Substitutions in a minibinder against an SRPBCC family protein

The target was an SRPBCC family protein from Gammaproteobacteria.

Target sequence: MSVVMQNQIQIAVARARVFAYVTQPWLWHEWHPNSQSAQAEVERLQVGDEFDEVIAVQPLAPLPPRLIRQTHYVVEESVPDELWQVRGDTGDGWLVIRYELDAVPSPDGEQTCFKRTLSFDVSGMTRILLPALKRQMLKTSRQALENLKIKLESV

Starting binder: SELEKEFEEDVKAYIETAKYVIEFAKKYGPKSGEALELARRALILIAAAIEKDIEEYKKKKAAQ

Backbone model:
């Protein structure tokens, strides 16, 4: 069965700034602990566009061994400032990343409620460690949103 | 505390993983030496991860 996890956070900047930043996968390494690098042939991703990412996970942290994944993505949905979804192929599994942004009014201007849904499944040897992998993915997903908030609010 | 809660969640995940590996060994082990070897190696790694996690916990707690 696939794993689904969802995290959200309130960020004190407008949706346009959040959306622009999080939809640049080559910048994910700046806030998501598992993202090592990413590249695309285009500067702005649109529905149907593709990109690649190198992901590193540490299923049995703090034990040093890491699993490195070459992941190929397709952009499935993109509604400016509101919704973004990509589907990735990791070779031994798949993942879907979905961003949902809602405007939150405040006295100092628009803020963003940023919701990230990660769905994934794995096969083979990786599956035997699924509960530990799930725990690590949850930890890094939470950390990623905290890092994102700090990064965007610091500007 | 947040440190204690994080440690408890890690231990729970390792116990769940060990249970998962044992069920895998029970299902496939009688008919596959490769399945038994995989399960043995996984349990060794889980034990090592627990040991390392205990060391990290003690180190962080001592620094408080």
């Amino acid at each position: 069965m696939s794993v689904v996890m969802q995290n959200q956070i309130q960020i004190a900047v407008a949706r346009a700034r959040v959306f622009a930043y999080v939809t640049q996968p080559w910048l994910w390494h700046e806030w998501h602990p598992n993202s090592q690098s990413a590249q695309a042939e285009v500067e702005r991703l649109q529905v149907g566009d593709e990109f690649d990412e190198v992901i590193a996970v540490q299923p049995l942290a703090p034990l040093p061994p890491r699993l490195i994944r070459q992941t190929h993505y397709v952009v499935e949905e993109s509604v400016p400032d509101e919704l973004w979804q990509v589907r990735g192929d990791t070779g031994d599994g798949w993942l879907v990343i979905r961003y949902e942004l809602d405007a939150v009014p405040s006295p100092d201007g628009e803020q963003t409620c940023f919701k990230r849904t990660l769905s994934f499944d794995v096969s083979g040897m990786t599956r035997i460690l699924l509960p530990a992998l799930k725990r690590q993915m949850l930890k890094t997903s939470r950390q990623a949103l905290e890092n994102l908030k700090i990064k965007l609010e610091s500007v | 505390s947040e440190l204690e809660k994080e440690f408890e969640e890690d231990v729970k995940a390792y116990i769940e993983t060990a249970k998962y590996v044992i069920e895998f060994a029970k299902k496939y082990g009688p008919k596959s030496g490769e399945a038994l070897e995989l399960a043995r190696r996984a349990l060794i790694l889980i034990a090592a991860a627990i040991e390392k996690d205990i060391e990290e916990y003690k180190k962080k707690k001592a620094a408080q």

All structures and effects on binding described here came from computation, not from experiment.

Round 1 made E9→D and D10→W in the binder's first helix and was expected to reduce affinity. E9 had rested against target R135, while D10 formed salt bridges with target R135 and K139. The variant could not be placed reliably, perhaps because tryptophan cannot supply that charge pairing.

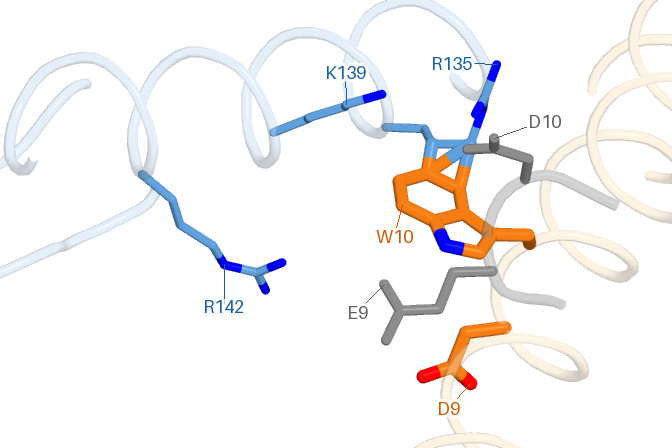
D10→W and E9→D near target R135, K139 and R142, with old side chains gray, new ones orange and target residues blue. Only one of the repeated predictions is pictured each time, with dashes for its possible hydrogen bonds; the text counts only contacts that most of the models share.

Round 2 combined Y14→Q and L38→M, for a predicted loss. Y14 had hydrogen-bonded to the backbone of target A61, and L38, in the second helix, lay against target M125. No dependable binding mode emerged to show which change mattered.

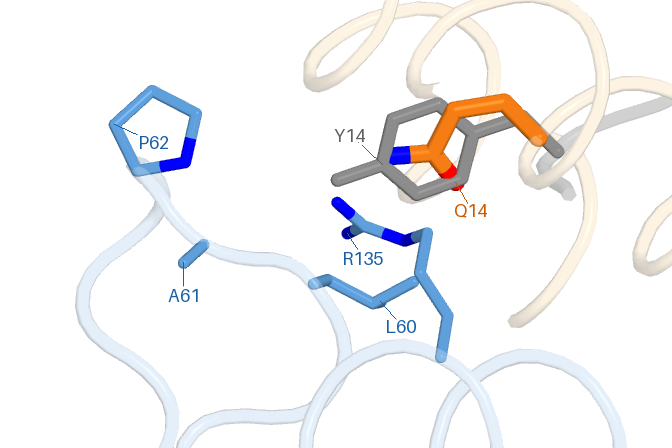
Y14→Q beside target L60, A61, P62 and R135.

With D10→F and Y20→Q, the round 3 variant was predicted to bind more weakly. Its placement was uncertain, but it gave up both the acid facing target R135 and K139 and the ring covering target I128 and P131.

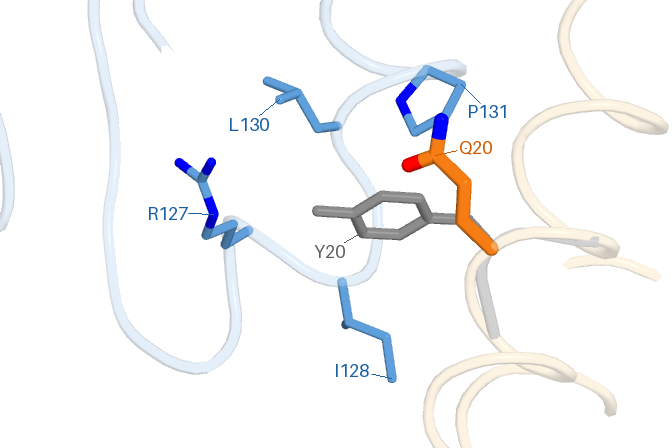
Y20→Q, overlaid on the earlier design's pose, near target I128 and P131.

Round 4 put A42→L and A47→L into the second helix, and the modelled interface improved greatly. Neither alanine had made consistent contact with the target. L42 only grazed target I128 and L129, and L47 still had no lasting contact, so direct interactions explained little. The leucines may have firmed up the binder's own packing. This variant became the incumbent.

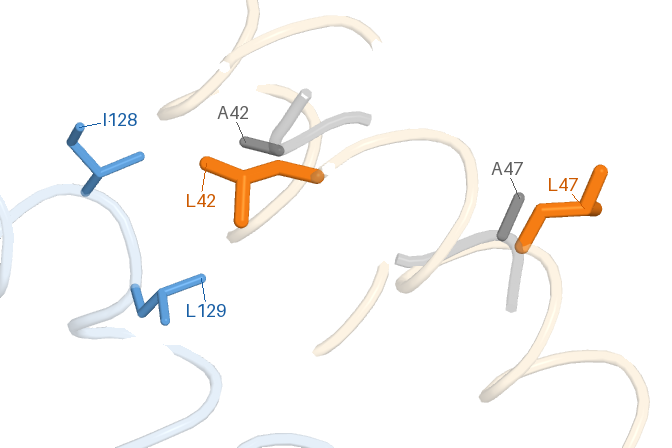
A42→L and A47→L, with target I128 and L129.

Round 5 tried E9→Q and L42→F, which were predicted to be damaging. Q9 stayed against target R135 and added a hydrogen bond to it, while F42 leaned more fully on target I128 and L129 than leucine had. These added contacts did not account for the loss.

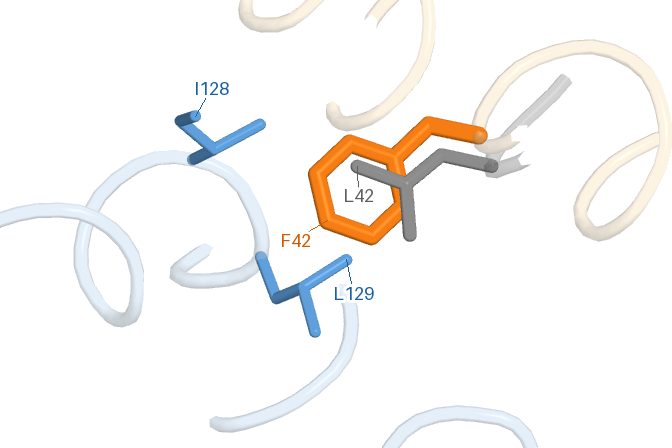
L42→F next to target I128 and L129.

In round 6, D10→Y and T17→V brought a large predicted loss. In the incumbent, T17 sat against target L129 and A132 and hydrogen-bonded to the latter's backbone. Valine has threonine's shape without its hydroxyl, and tyrosine lacks the charge behind D10's salt bridges. Either could explain why no convincing complex was obtained.

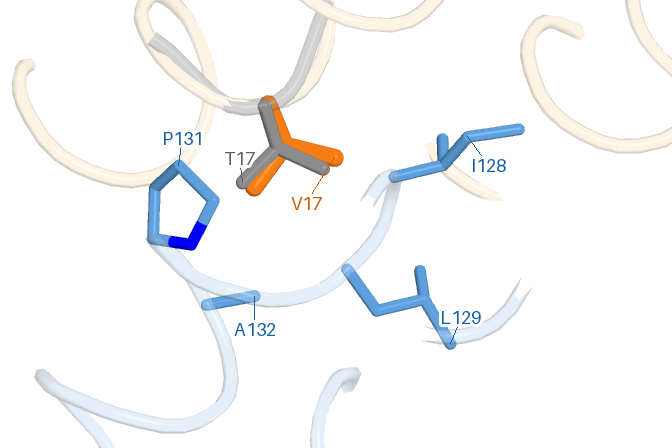
T17→V among target I128, L129, P131 and A132.

T17→W and K52→W, in round 7, were expected to reduce affinity sharply. T17 had fitted closely against the target helix at A132, and K52 had lain on target loop residue P62. Tryptophan may have been too bulky, though the variant's position was too uncertain to tell.

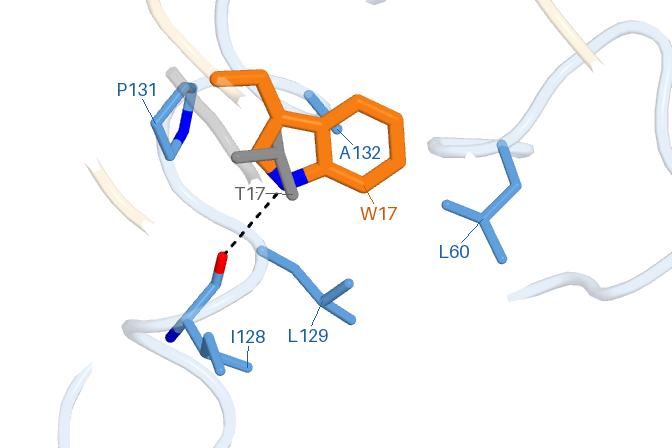
T17→W with target L60, L129, P131 and A132.

Round 8 introduced Y20→R and K52→R, and the modelled interface deteriorated. R20 kept tyrosine's contacts with target I128 and P131 and added a hydrogen bond to the backbone of target R127, while R52 remained on target P62. Binder Y14 and F24 also gained packing, leaving the loss unexplained.

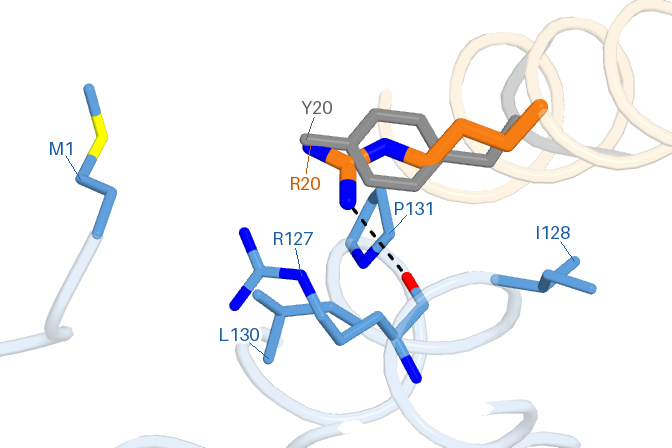
Y20→R beside target R127, I128 and P131.

The round 9 variant carried E6→Y and Y14→W and was predicted to bind far more weakly. E6 had made salt bridges with target R135 and R142 and a backbone hydrogen bond to R135, whereas Y6 merely brushed R142. W14 lay against target L60 and R135 but lacked tyrosine's bond to target A61. Binder E9 shifted from target R135 to a salt bridge with R142, and binder D53 paired with R135, apparently without compensating.

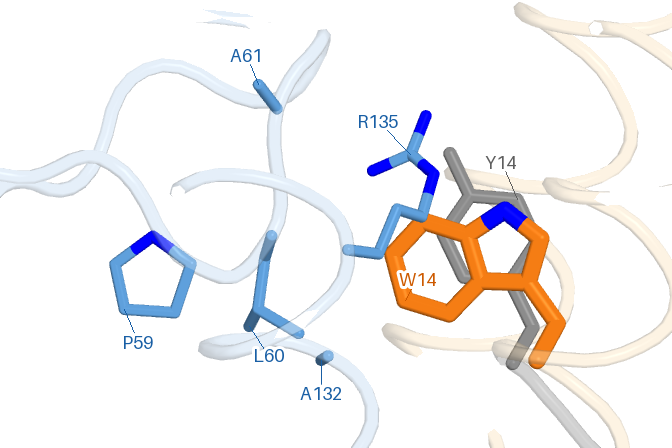
Y14→W near target L60, A61 and R135.

Round 10 paired T17→V with Y20→I, a combination predicted to be severely damaging. No trustworthy arrangement was found. T17's hydrogen bond to target A132 was again a plausible casualty, but the ring on target I128 and P131 was removed too.

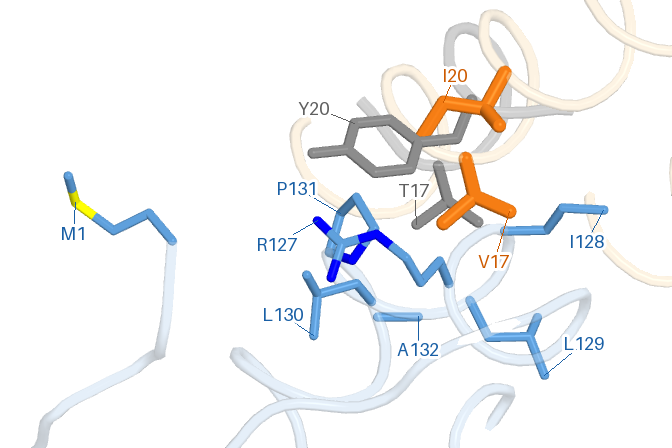
T17→V and Y20→I with target I128, L129, P131 and A132.

For round 11, D10→K and A13→F gave a large predicted loss. D10 had paired with target R135 and K139, and the small A13 had nestled against that same arginine. Charge repulsion and crowding were reasonable suspects, although the variant had no reliable placement.

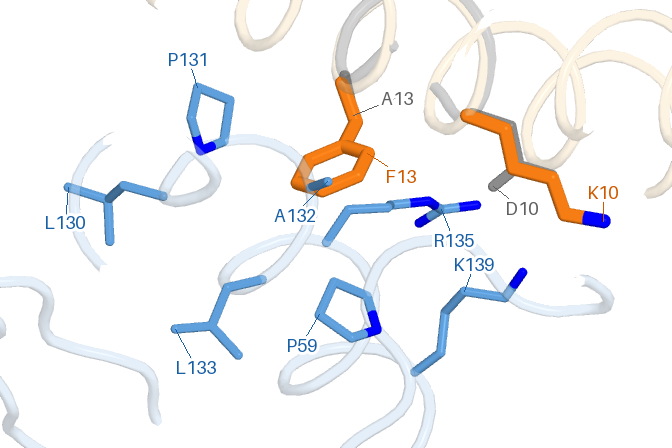
A13→F and D10→K, overlaid on the earlier design's pose, near target A132, R135 and K139.

After L38→F and L45→K in round 12, the modelled interface deteriorated markedly. F38 kept leucine's contact with target M125, and binder F24 and L42 gained packing. However, L45 had rested on target L60, whereas K45 only skimmed target L60 and L63. A charged side chain probably suited this greasy loop poorly.

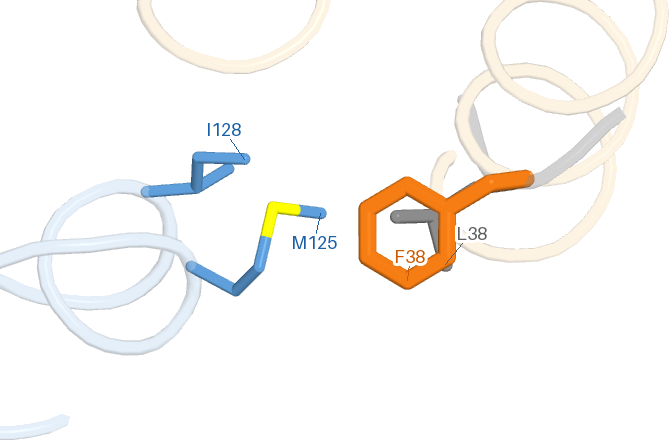
L38→F beside target M125 and I128.

Round 13 made F24→Y and E37→K, which were expected to enhance affinity. Y24 lay against target I128 just as phenylalanine had, and binder position 37 made no persistent target contact before or after. The contacts offered no explanation, but both substitutions passed into the new incumbent.

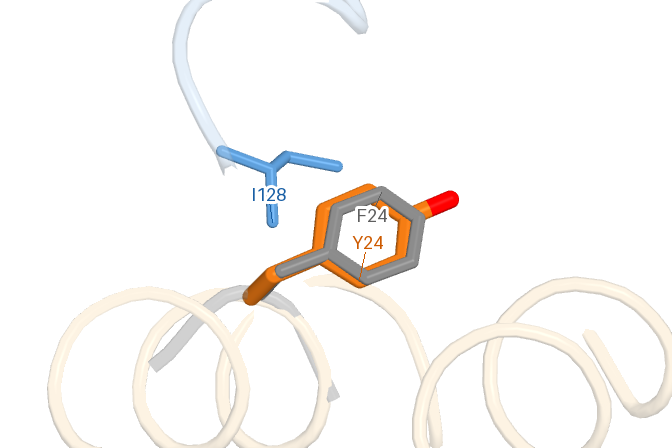
F24→Y next to target I128.

Round 14 shortened side chains with E6→D and L45→A, for a predicted loss. D6 preserved the interactions with target R135 but lost the salt bridge to target R142. A45 scarcely reached target L60 and L63, which leucine had covered. Reduced reach at either site could have been responsible.

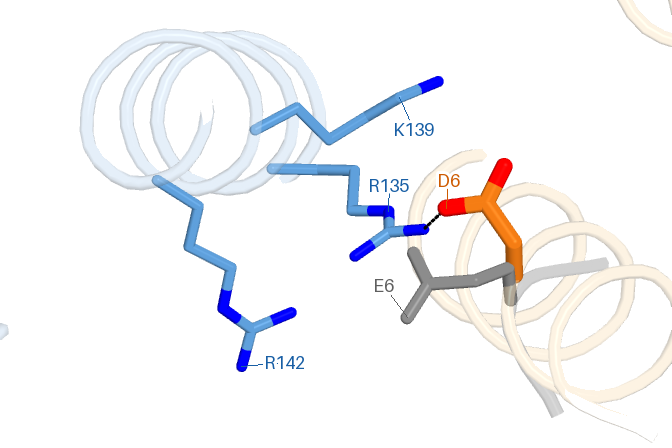
E6→D facing target R135, K139 and R142.

In round 15, I46→T and A49→L were predicted to be strongly damaging. T46 lost isoleucine's faint touch on target L60, while L49 still met target L60 and L63. Elsewhere, binder Y14, A48 and E56 lost their contacts with target A61, L63 and P62, respectively, suggesting that the larger residue pushed the loop away.

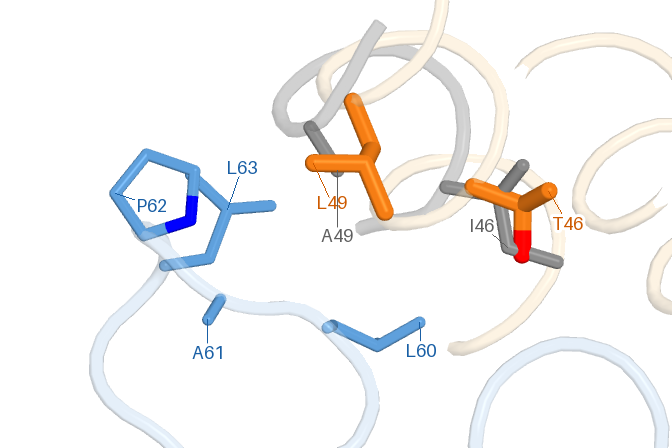
A49→L and I46→T along target L60, A61, P62 and L63.

Round 16 combined Y14→K with the reversion Y24→F, and the variant was predicted to bind more tightly. K14 retained the hydrogen bond to the backbone of target A61, plausibly because lysine, like tyrosine, is a long hydrogen-bond donor. F24 reached target M125 as well as I128, and binder I46 replaced L45 against target L60. Neither substitution could be credited alone, and the pair defined the new incumbent.

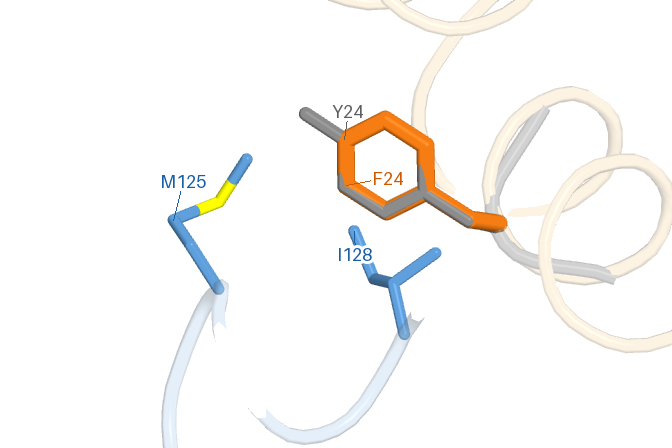
Y24→F with target M125 and I128.

K14→A and E16→Y followed in round 17 and were expected to reduce affinity greatly. Alanine had no side-chain donor to offer target A61, and tyrosine added bulk where E16 had met target P131. Without a credible model of the complex, both remained possible causes.

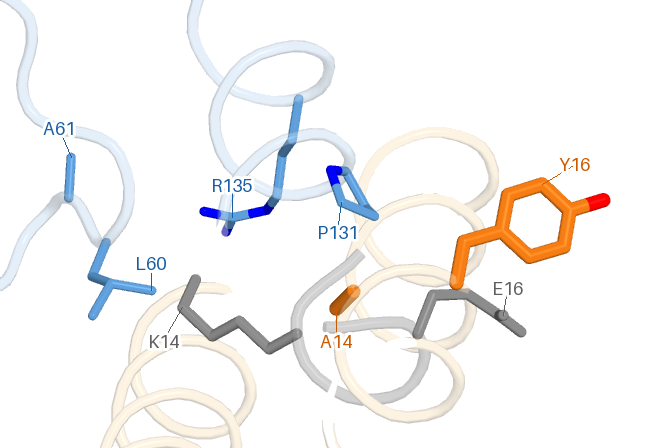
K14→A and E16→Y near target A61 and P131.

Round 18 tested Y20→N and A48→M, which were predicted to be tolerated, with essentially no change. N20 lost contact with target P131 but stayed on target I128 and hydrogen-bonded to its backbone, while binder V21 lost touch with I128. M48 met target L63 as alanine had. The new bond may have offset the lost packing, and the incumbent was retained.

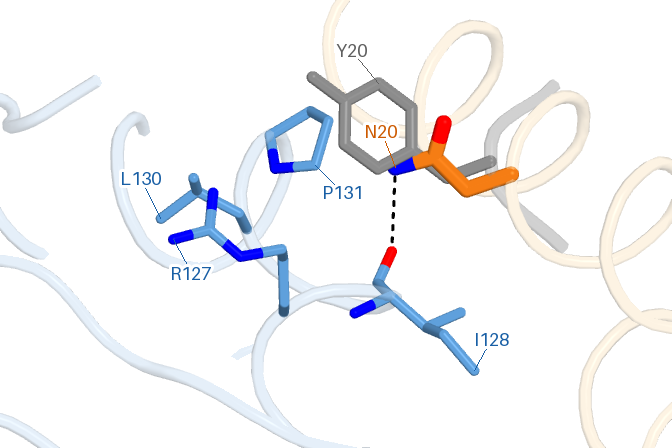
Y20→N beside target I128 and P131.

The best design overall came from round 16. It differed from the start by Y14→K, E37→K, A42→L and A47→L, and was predicted to bind far more tightly, with a confidently modelled interface.

Final binder: SELEKEFEEDVKAKIETAKYVIEFAKKYGPKSGEALKLARRLLILILAAIEKDIEEYKKKKAAQ

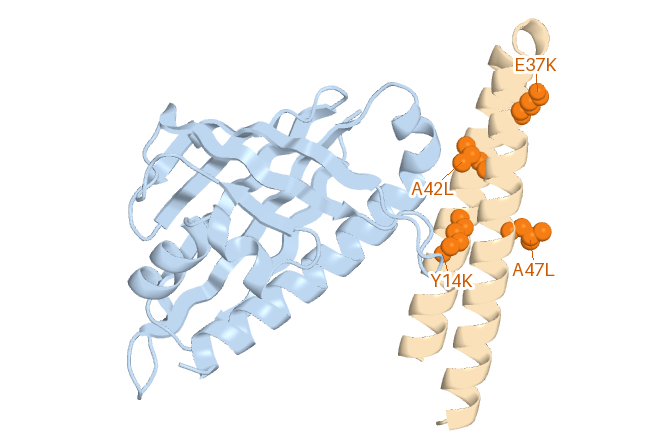
The final complex, with the target pale blue, the binder pale orange and side chains that differ from the start as orange spheres.

Against this target, the predictions favored acids at binder positions 6 and 10, facing the basic patch around target R135 and K139, with a small A13 alongside. They also favored a long donor at binder position 14 for the backbone of target A61, and threonine at 17 against target A132. Binder Y20, V21, F24 and L38 covered the nonpolar surface of target M125, I128 and P131, although asparagine at 20 was tolerated in one pairing. The target loop from L60 to L63 was best matched by nonpolar binder residues at 45 and 46 and a small one at 49.

The largest predicted gain came from leucines at binder positions 42 and 47 together, despite their scant contact with the target, while extra contacts elsewhere did not guarantee improvement. Because substitutions came in pairs, preferences at single positions remain inferences, but the predictions argued against removing the acid at 10, replacing T17, adding bulk at 13 or 49, and shortening or charging L45.